# Fitting an Antibody to an Acidic, Glycine-Rich Surface

How does an antibody grip a surface with so little grease on it? This site on glucose-6-phosphate isomerase from Eubacteriales mixes acidic side chains, which are costly to pull out of water, with glycines, which offer little but backbone. Only a few leucines and an isoleucine supply hydrophobic footholds.

The target, possibly one domain of the enzyme: MRIVFDDIKESLAPNFKGGEKSFASRAYSDGKNKMMKGRLVPGASIGLHRHEGNCEMIYVLEGSGKMLYDGGEERLSAGDFHYCPEGHEHSFINDGDRDLVFIAVVPAQ

The starting antibody Fv: VH: EVQLLESGGGLVQPGGSLRLSCAASGLTFSSYAMTWVRQAPGKGLEWVSGIRSNGDKTYYADSVKGRFTISRDNSKNTLYLQMNSLRAEDTAVYYCAKNRLGGQFLDYWGQGTLVTVSS VL: DIQMTQSPSSLSASVGDRVTITCRSSQGIFSLLAWYQQKPEKAPQSLIYAASRLASGVPSRFSGSGSGTDFTLTISNLQPEDFATYYCQQQFKLPSTFGGGTKVEIK

The predicted pose of the binder on its target:
């Protein structure tokens, strides 16, 4: 099935997972998988959270950000892919001056 | 219960080497990043080095970079710190600590092992 | 490196008191701040992560607040076992850095 994110209304989640500002997303979920196009404005973040019963895969479309993951940090920019396995925690932070736009998939495990 | 037990500390001359070990139990060791933190006598805490859960990336404070090597053996549930070219300012209690998944929060700490660098 | 400034460096208090310790970072760290307790001759123990979340087994008389650069640890109804040194830690950027500590002493 084809999913057209531009046909899905963007929703704002303030302080998502205890993060700063809001997480903007366009999401489709079928009960097993959540698929979304996400956006973090400068200074916004998704707070530290653990994946249980699922994992998360993120592909960056635009901008850059810092990912806190597995006791370290990684810079992700357009074209980079991040994988958070089940049982791990991560936080995605837009510490830059541009919108951070990405695709995220959260499959059940 | 998570338990971390450091060993390998002792007295060493400047320029010498020591290898610290941290034996971990009560956890799935391979699921967690690990960190070394040190505390000089009468002083505060200093982050020294960190390693990812699978060992594929390592991180160091500038004060120890090039002299210290963090490593882990997940089959033995053991974290290591190889300390070379030791200096008097490396004198400290060295703590092994377990990262909570995803960040630099250190949710469990060992009792520490004393390293003294003195001529 | 991100410098962490704790204040006060020491304080005297009585059992039952309310104590507030502050921690300031040299730059914004979002809410990525932890607090640790250390008793003499002992290893540090975890108290609070992500500025305000209690670690497992920590009594509810401990609380944390703040975001950005200014953070507080509050101990309400101080108990005899709470006389210790407290450290903050920024969790935003490596190398991770600690504050200089705040010693809480019996009055």

HC and LC mark the antibody's heavy and light chains, numbered sequentially along each; residues without either label are the target's. Every structure and outcome here comes from a prediction model, with no assay behind it. Each variant is compared with the parent sequence, meaning the best design so far.

## 1. HC G103L

Q: What happens when HC G103L adds a side chain to CDR-H3?

A: Predicted binding is much weaker. HC Gly103 only grazes Leu48 and Gly71, and with leucine the model cannot place the antibody reliably. The loop may need glycine's small size or backbone freedom here.

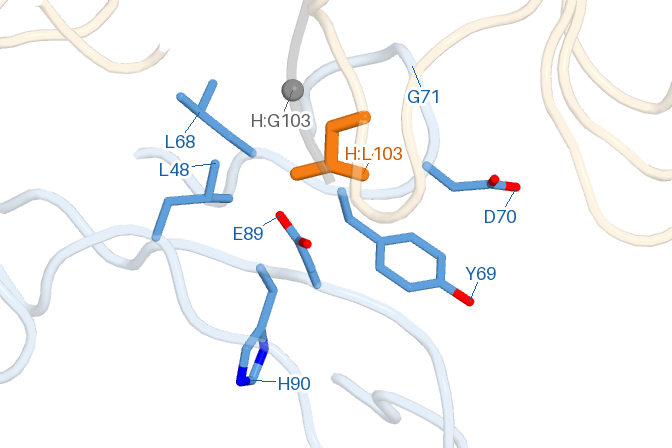
HC G103L near Leu48 and Gly71, with the old side chain gray, the new one orange and target residues blue. Dashes in these pictures mark polar contacts in a single prediction; the description keeps to bonds found in a majority of the models.

## 2. LC F92L

Q: How does LC F92L, an aliphatic swap in CDR-L3, fare?

A: This variant is predicted to bind far more weakly. LC Phe92 rests against Lys66 and Ile93, and its backbone hydrogen-bonds to Lys66. The leucine variant has no dependable binding geometry, so its contacts cannot tell us why.

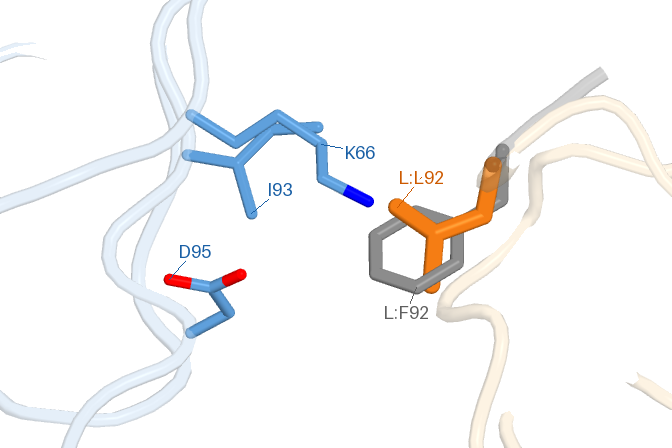
LC F92L beside Lys66 and Ile93.

## 3. HC L101K

Q: What does a positive charge in CDR-H3, through HC L101K, do?

A: Predicted binding is improved. HC Leu101 lies against Arg50, His88 and Glu89, whereas lysine lies along Gly87 and His88 and pairs its backbone with that of Glu89. HC Gly102 and HC Gly103 gain backbone bonds to Asp70 and Gly71, and HC Gln104 settles against Gly71.

Lysine forms no salt bridge, so the benefit probably comes from a better-seated loop. The mutation joins the parent sequence.

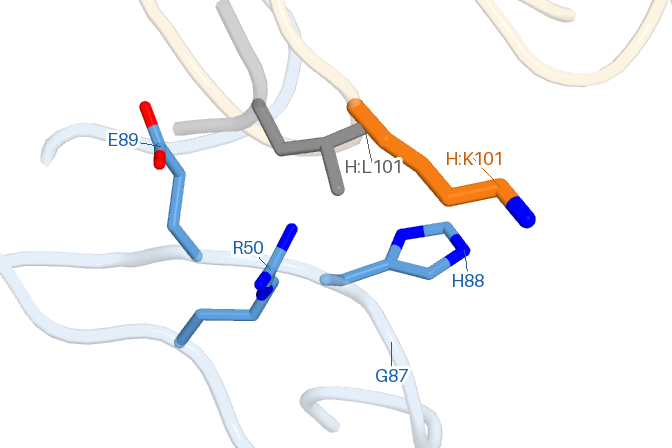
HC L101K with Arg50, Gly87, His88 and Glu89.

## 4. HC Q104L

Q: What follows when HC Q104L makes this CDR-H3 position nonpolar?

A: Predicted binding is reduced. HC Gln104 touches Gly71 and Gly72 and hydrogen-bonds to their backbones. Leucine contacts Leu68 and Gly71 but has no amide, and the added hydrophobic contact apparently falls short of repaying those bonds.

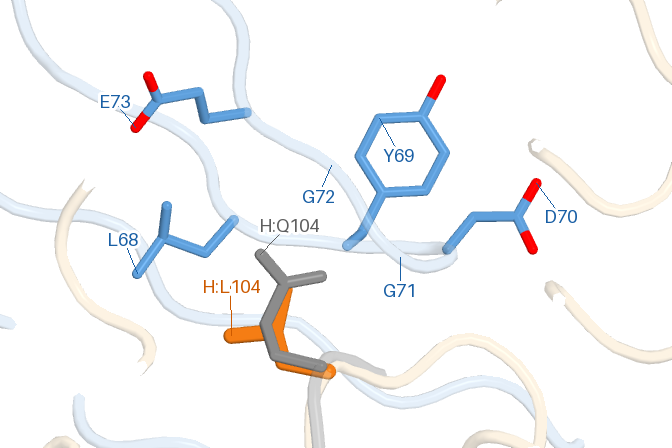
HC Q104L near Leu68, Gly71 and Gly72.

## 5. HC A33H

Q: How does CDR-H1 respond to the imidazole ring of HC A33H?

A: The mutation is expected to hurt badly. HC Ala33 sits against Asp70, and with histidine no convincing complex emerges. A methyl group may be about all that fits beside this aspartate.

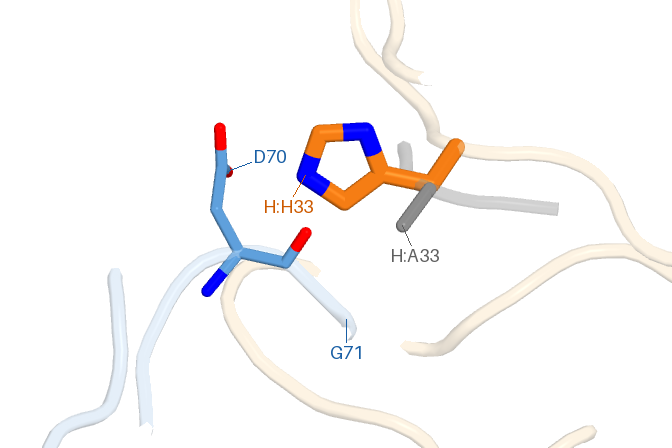
HC A33H next to Asp70 and Gly71.

## 6. LC F92I

Q: What about LC F92I, which puts a beta-branched residue in CDR-L3?

A: Predicted binding is essentially unchanged, so phenylalanine stays. Isoleucine gives up packing against Lys66 but keeps the backbone bond to it and the contact with Ile93. The ring therefore seems dispensable, though the contacts leave unexplained why isoleucine and leucine differ so sharply.

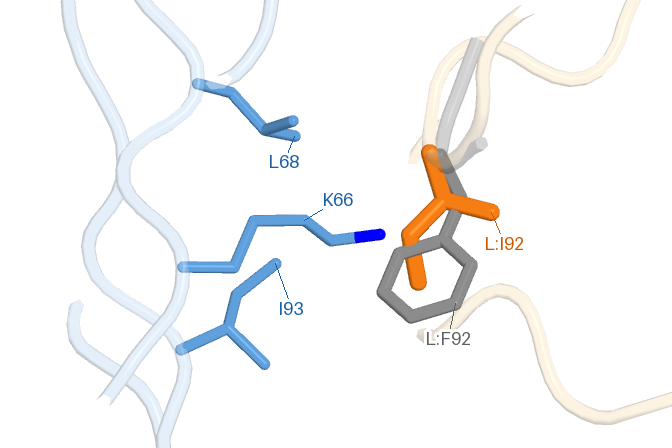
LC F92I with Lys66, Leu68 and Ile93.

## 7. HC Q104F

Q: How does an aromatic ring compare with the amide in HC Q104F?

A: The variant is inferior by the score. Phenylalanine covers Gly71 and Gly72, as glutamine does, but cannot hydrogen-bond to them. LC Leu94 also loses its backbone bond to Glu73. Covering this turn seems a poor exchange for those polar contacts.

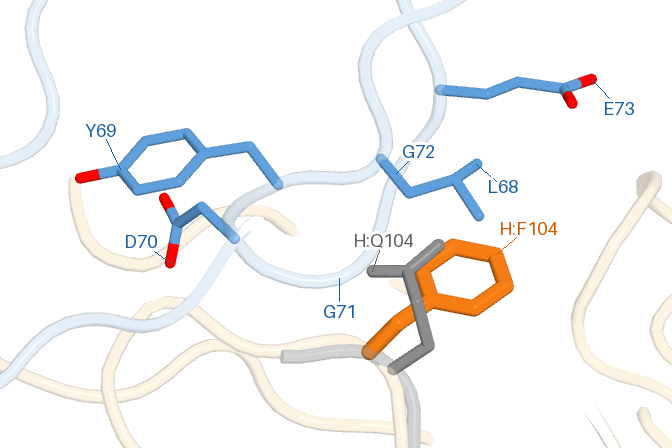
HC Q104F alongside Gly71, Gly72 and Glu73.

## 8. HC G102W

Q: What comes of HC G102W, from smallest residue to largest?

A: Predicted binding stays about the same, and glycine is retained. The backbone bond from HC Gly102 to Asp70 gives way to one with Glu89, while tryptophan leans on Gly87 and His88.

The neighbours shift too. HC Lys101 leaves Gly87 and bonds to Arg50 through its backbone, and HC Gln104 reaches Leu48 and the Asp70 backbone. HC Ala33 stops packing against Asp70, as does HC Arg100 against Glu89. Gains and losses appear to cancel.

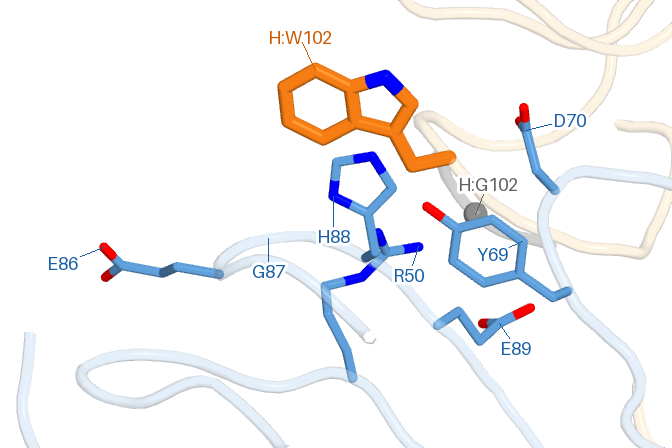
HC G102W among Asp70, Gly87, His88 and Glu89.

## 9. HC S53G

Q: What is the effect of removing a CDR-H2 hydroxyl with HC S53G?

A: Predicted binding is sharply reduced. HC Ser53 hydrogen-bonds to Asp70 through both backbone and side chain, and glycine keeps only the backbone bond. The hydroxyl probably helps replace the water that the carboxylate sheds, and glycine may also loosen the loop.

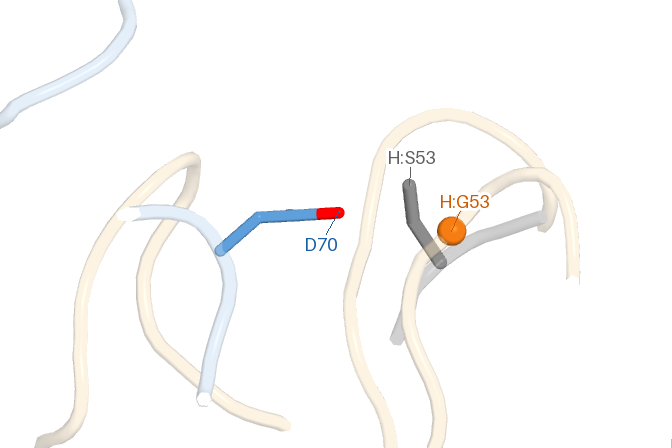
HC S53G facing Asp70.

## 10. LC L94M

Q: What does the unbranched side chain of LC L94M bring to CDR-L3?

A: The variant is predicted to bind more tightly. In the parent sequence, LC Leu94 touches Gly72, and its backbone bonds to Glu73. Methionine keeps both contacts and also packs against Glu73, while HC Tyr59 gains a hydrogen bond to the Glu73 backbone. A flexible chain plausibly follows this strand more closely. The mutation is carried forward.

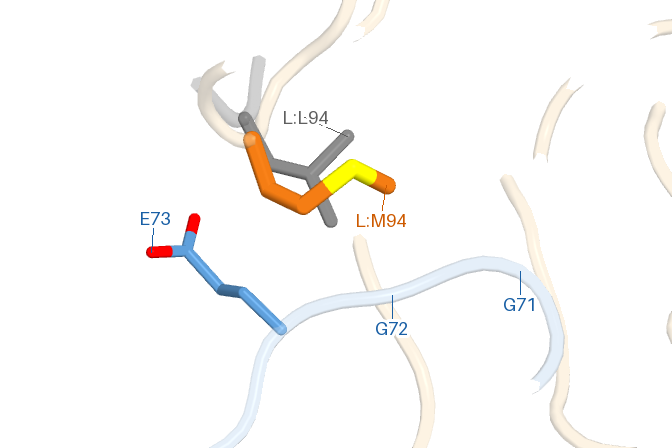
LC L94M along Gly71, Gly72 and Glu73.

## 11. HC Q104L with LC Met94

Q: How does HC Q104L behave in the updated parent sequence?

A: This time predicted binding is roughly unchanged, and glutamine remains. Here HC Gln104 touches Gly71 and Gly72 but bonds only to the Gly72 backbone; leucine touches just Gly71. Elsewhere, LC Ser31 gains a hydrogen bond to Glu20 and HC Ala33 loses contact with Asp70. With less bonding to give up, the swap may cost less than before.

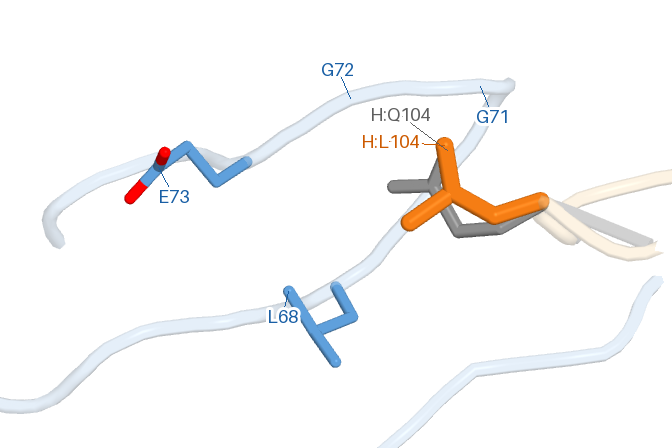
HC Q104L with Leu68, Gly71, Gly72 and Glu73.

## 12. HC A33K

Q: What happens when HC A33K places a long, basic side chain in CDR-H1?

A: Predicted binding is far weaker. Alanine's contact with Asp70 might suggest an opening for a salt bridge, yet the lysine variant yields no trustworthy arrangement. Together with the histidine result, this suggests that space matters more than charge here.

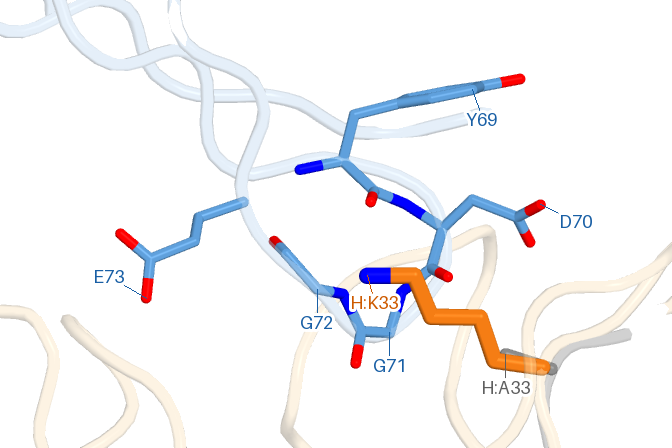
HC A33K laid onto the earlier design's pose, near Asp70 and Gly71.

## 13. HC Y59Q

Q: What does HC Y59Q, a ring-for-amide exchange in CDR-H2, change?

A: The two designs are comparable by the score, so tyrosine stays. HC Tyr59 rests on Gly72 and bonds to the Glu73 backbone, whereas glutamine merely brushes Gly71, Gly72 and Glu73. Tyrosine's contacts seem to contribute little, which suggests that its new bond is not the main benefit of LC L94M.

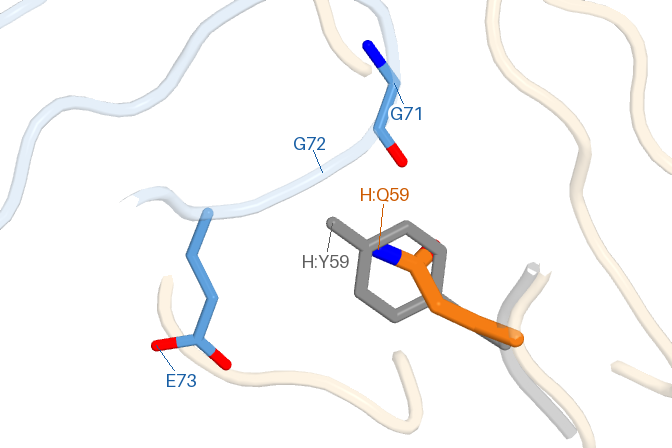
HC Y59Q beside Gly71, Gly72 and Glu73.

## 14. LC F30H

Q: How does a smaller, polar ring in CDR-L1 fare with LC F30H?

A: Predicted binding is stronger. LC Phe30 spreads over Glu20, Gly43, Ser45 and Ile93. Histidine packs only against Glu20 but hydrogen-bonds to Ser45, and LC Ser31 gains a bond to the Gly18 backbone. This largely polar patch seems to value bonding over coverage. The mutation enters the parent sequence.

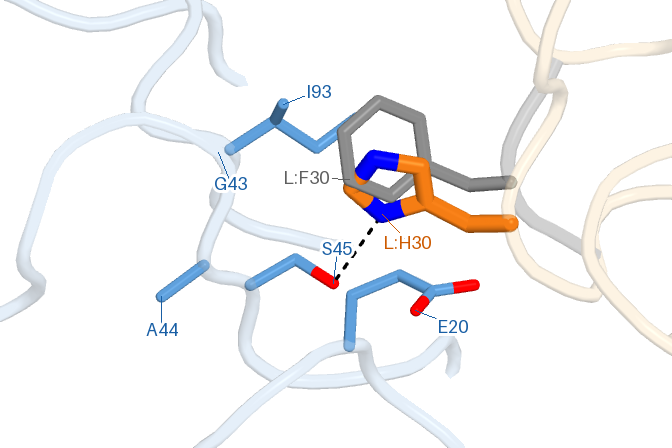
LC F30H with Glu20, Gly43, Ser45 and Ile93.

## 15. LC L32Y

Q: What results from enlarging a CDR-L1 side chain with LC L32Y?

A: The mutation is expected to hurt substantially. LC Leu32 packs against Leu68. Tyrosine adds Leu48 and Ser91, hydrogen-bonding to the serine, and HC Gln104 gains contacts with Leu68, Gly71 and Gly72.

However, LC Ser31 and LC Arg53 lose their bonds to the backbones of Gly18 and Lys17, respectively. The larger ring may push the LC off that loop, although the contacts alone hardly explain so large a drop.

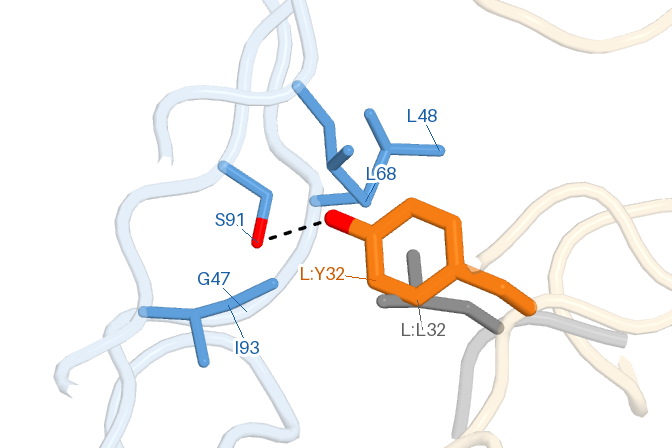
LC L32Y among Leu48, Leu68, Ser91 and Ile93.

## What this target asks of a binder

The best design combines HC L101K, LC L94M and LC F30H. Its predicted binding is much stronger than that of the starting antibody, and its interface is modelled with confidence.

Its sequence: VH: EVQLLESGGGLVQPGGSLRLSCAASGLTFSSYAMTWVRQAPGKGLEWVSGIRSNGDKTYYADSVKGRFTISRDNSKNTLYLQMNSLRAEDTAVYYCAKNRKGGQFLDYWGQGTLVTVSS VL: DIQMTQSPSSLSASVGDRVTITCRSSQGIHSLLAWYQQKPEKAPQSLIYAASRLASGVPSRFSGSGSGTDFTLTISNLQPEDFATYYCQQQFKMPSTFGGGTKVEIK

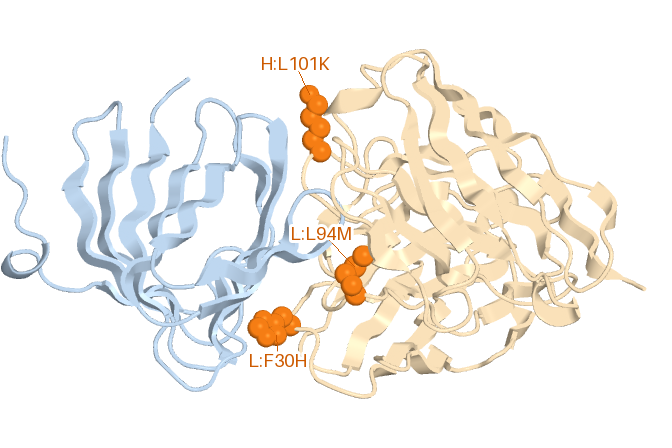
The final complex, with the target pale blue, the antibody pale orange and side chains that differ from the start as orange spheres.

The predictions favor a close, polar fit around Asp70: a small side chain at HC position 33 and a hydroxyl at HC position 53. In the model, HC Arg52 forms salt bridges with Asp70 and Glu74, and HC Arg100 with Glu89, though neither arginine is varied.

In CDR-H3, they favor HC Lys101 and HC Gly103, whose backbones pair with Glu89 and Gly71. Neither hydrophobic replacement beats HC Gln104, while HC positions 59 and 102 each tolerate a very different residue.

For the LC, the predictions prefer a hydrogen-bonding ring at position 30 near Ser45, leucine at 32 against Leu68, phenylalanine or isoleucine at 92 against Ile93, and flexible methionine at 94 along Gly72 and Glu73.

They argue against bulk at HC positions 33 and 103 or LC position 32, against leucine at LC position 92, and against removing the HC Ser53 hydroxyl. On this surface, the predictions favor well-placed hydrogen bonds, often to backbone, over simply adding contact.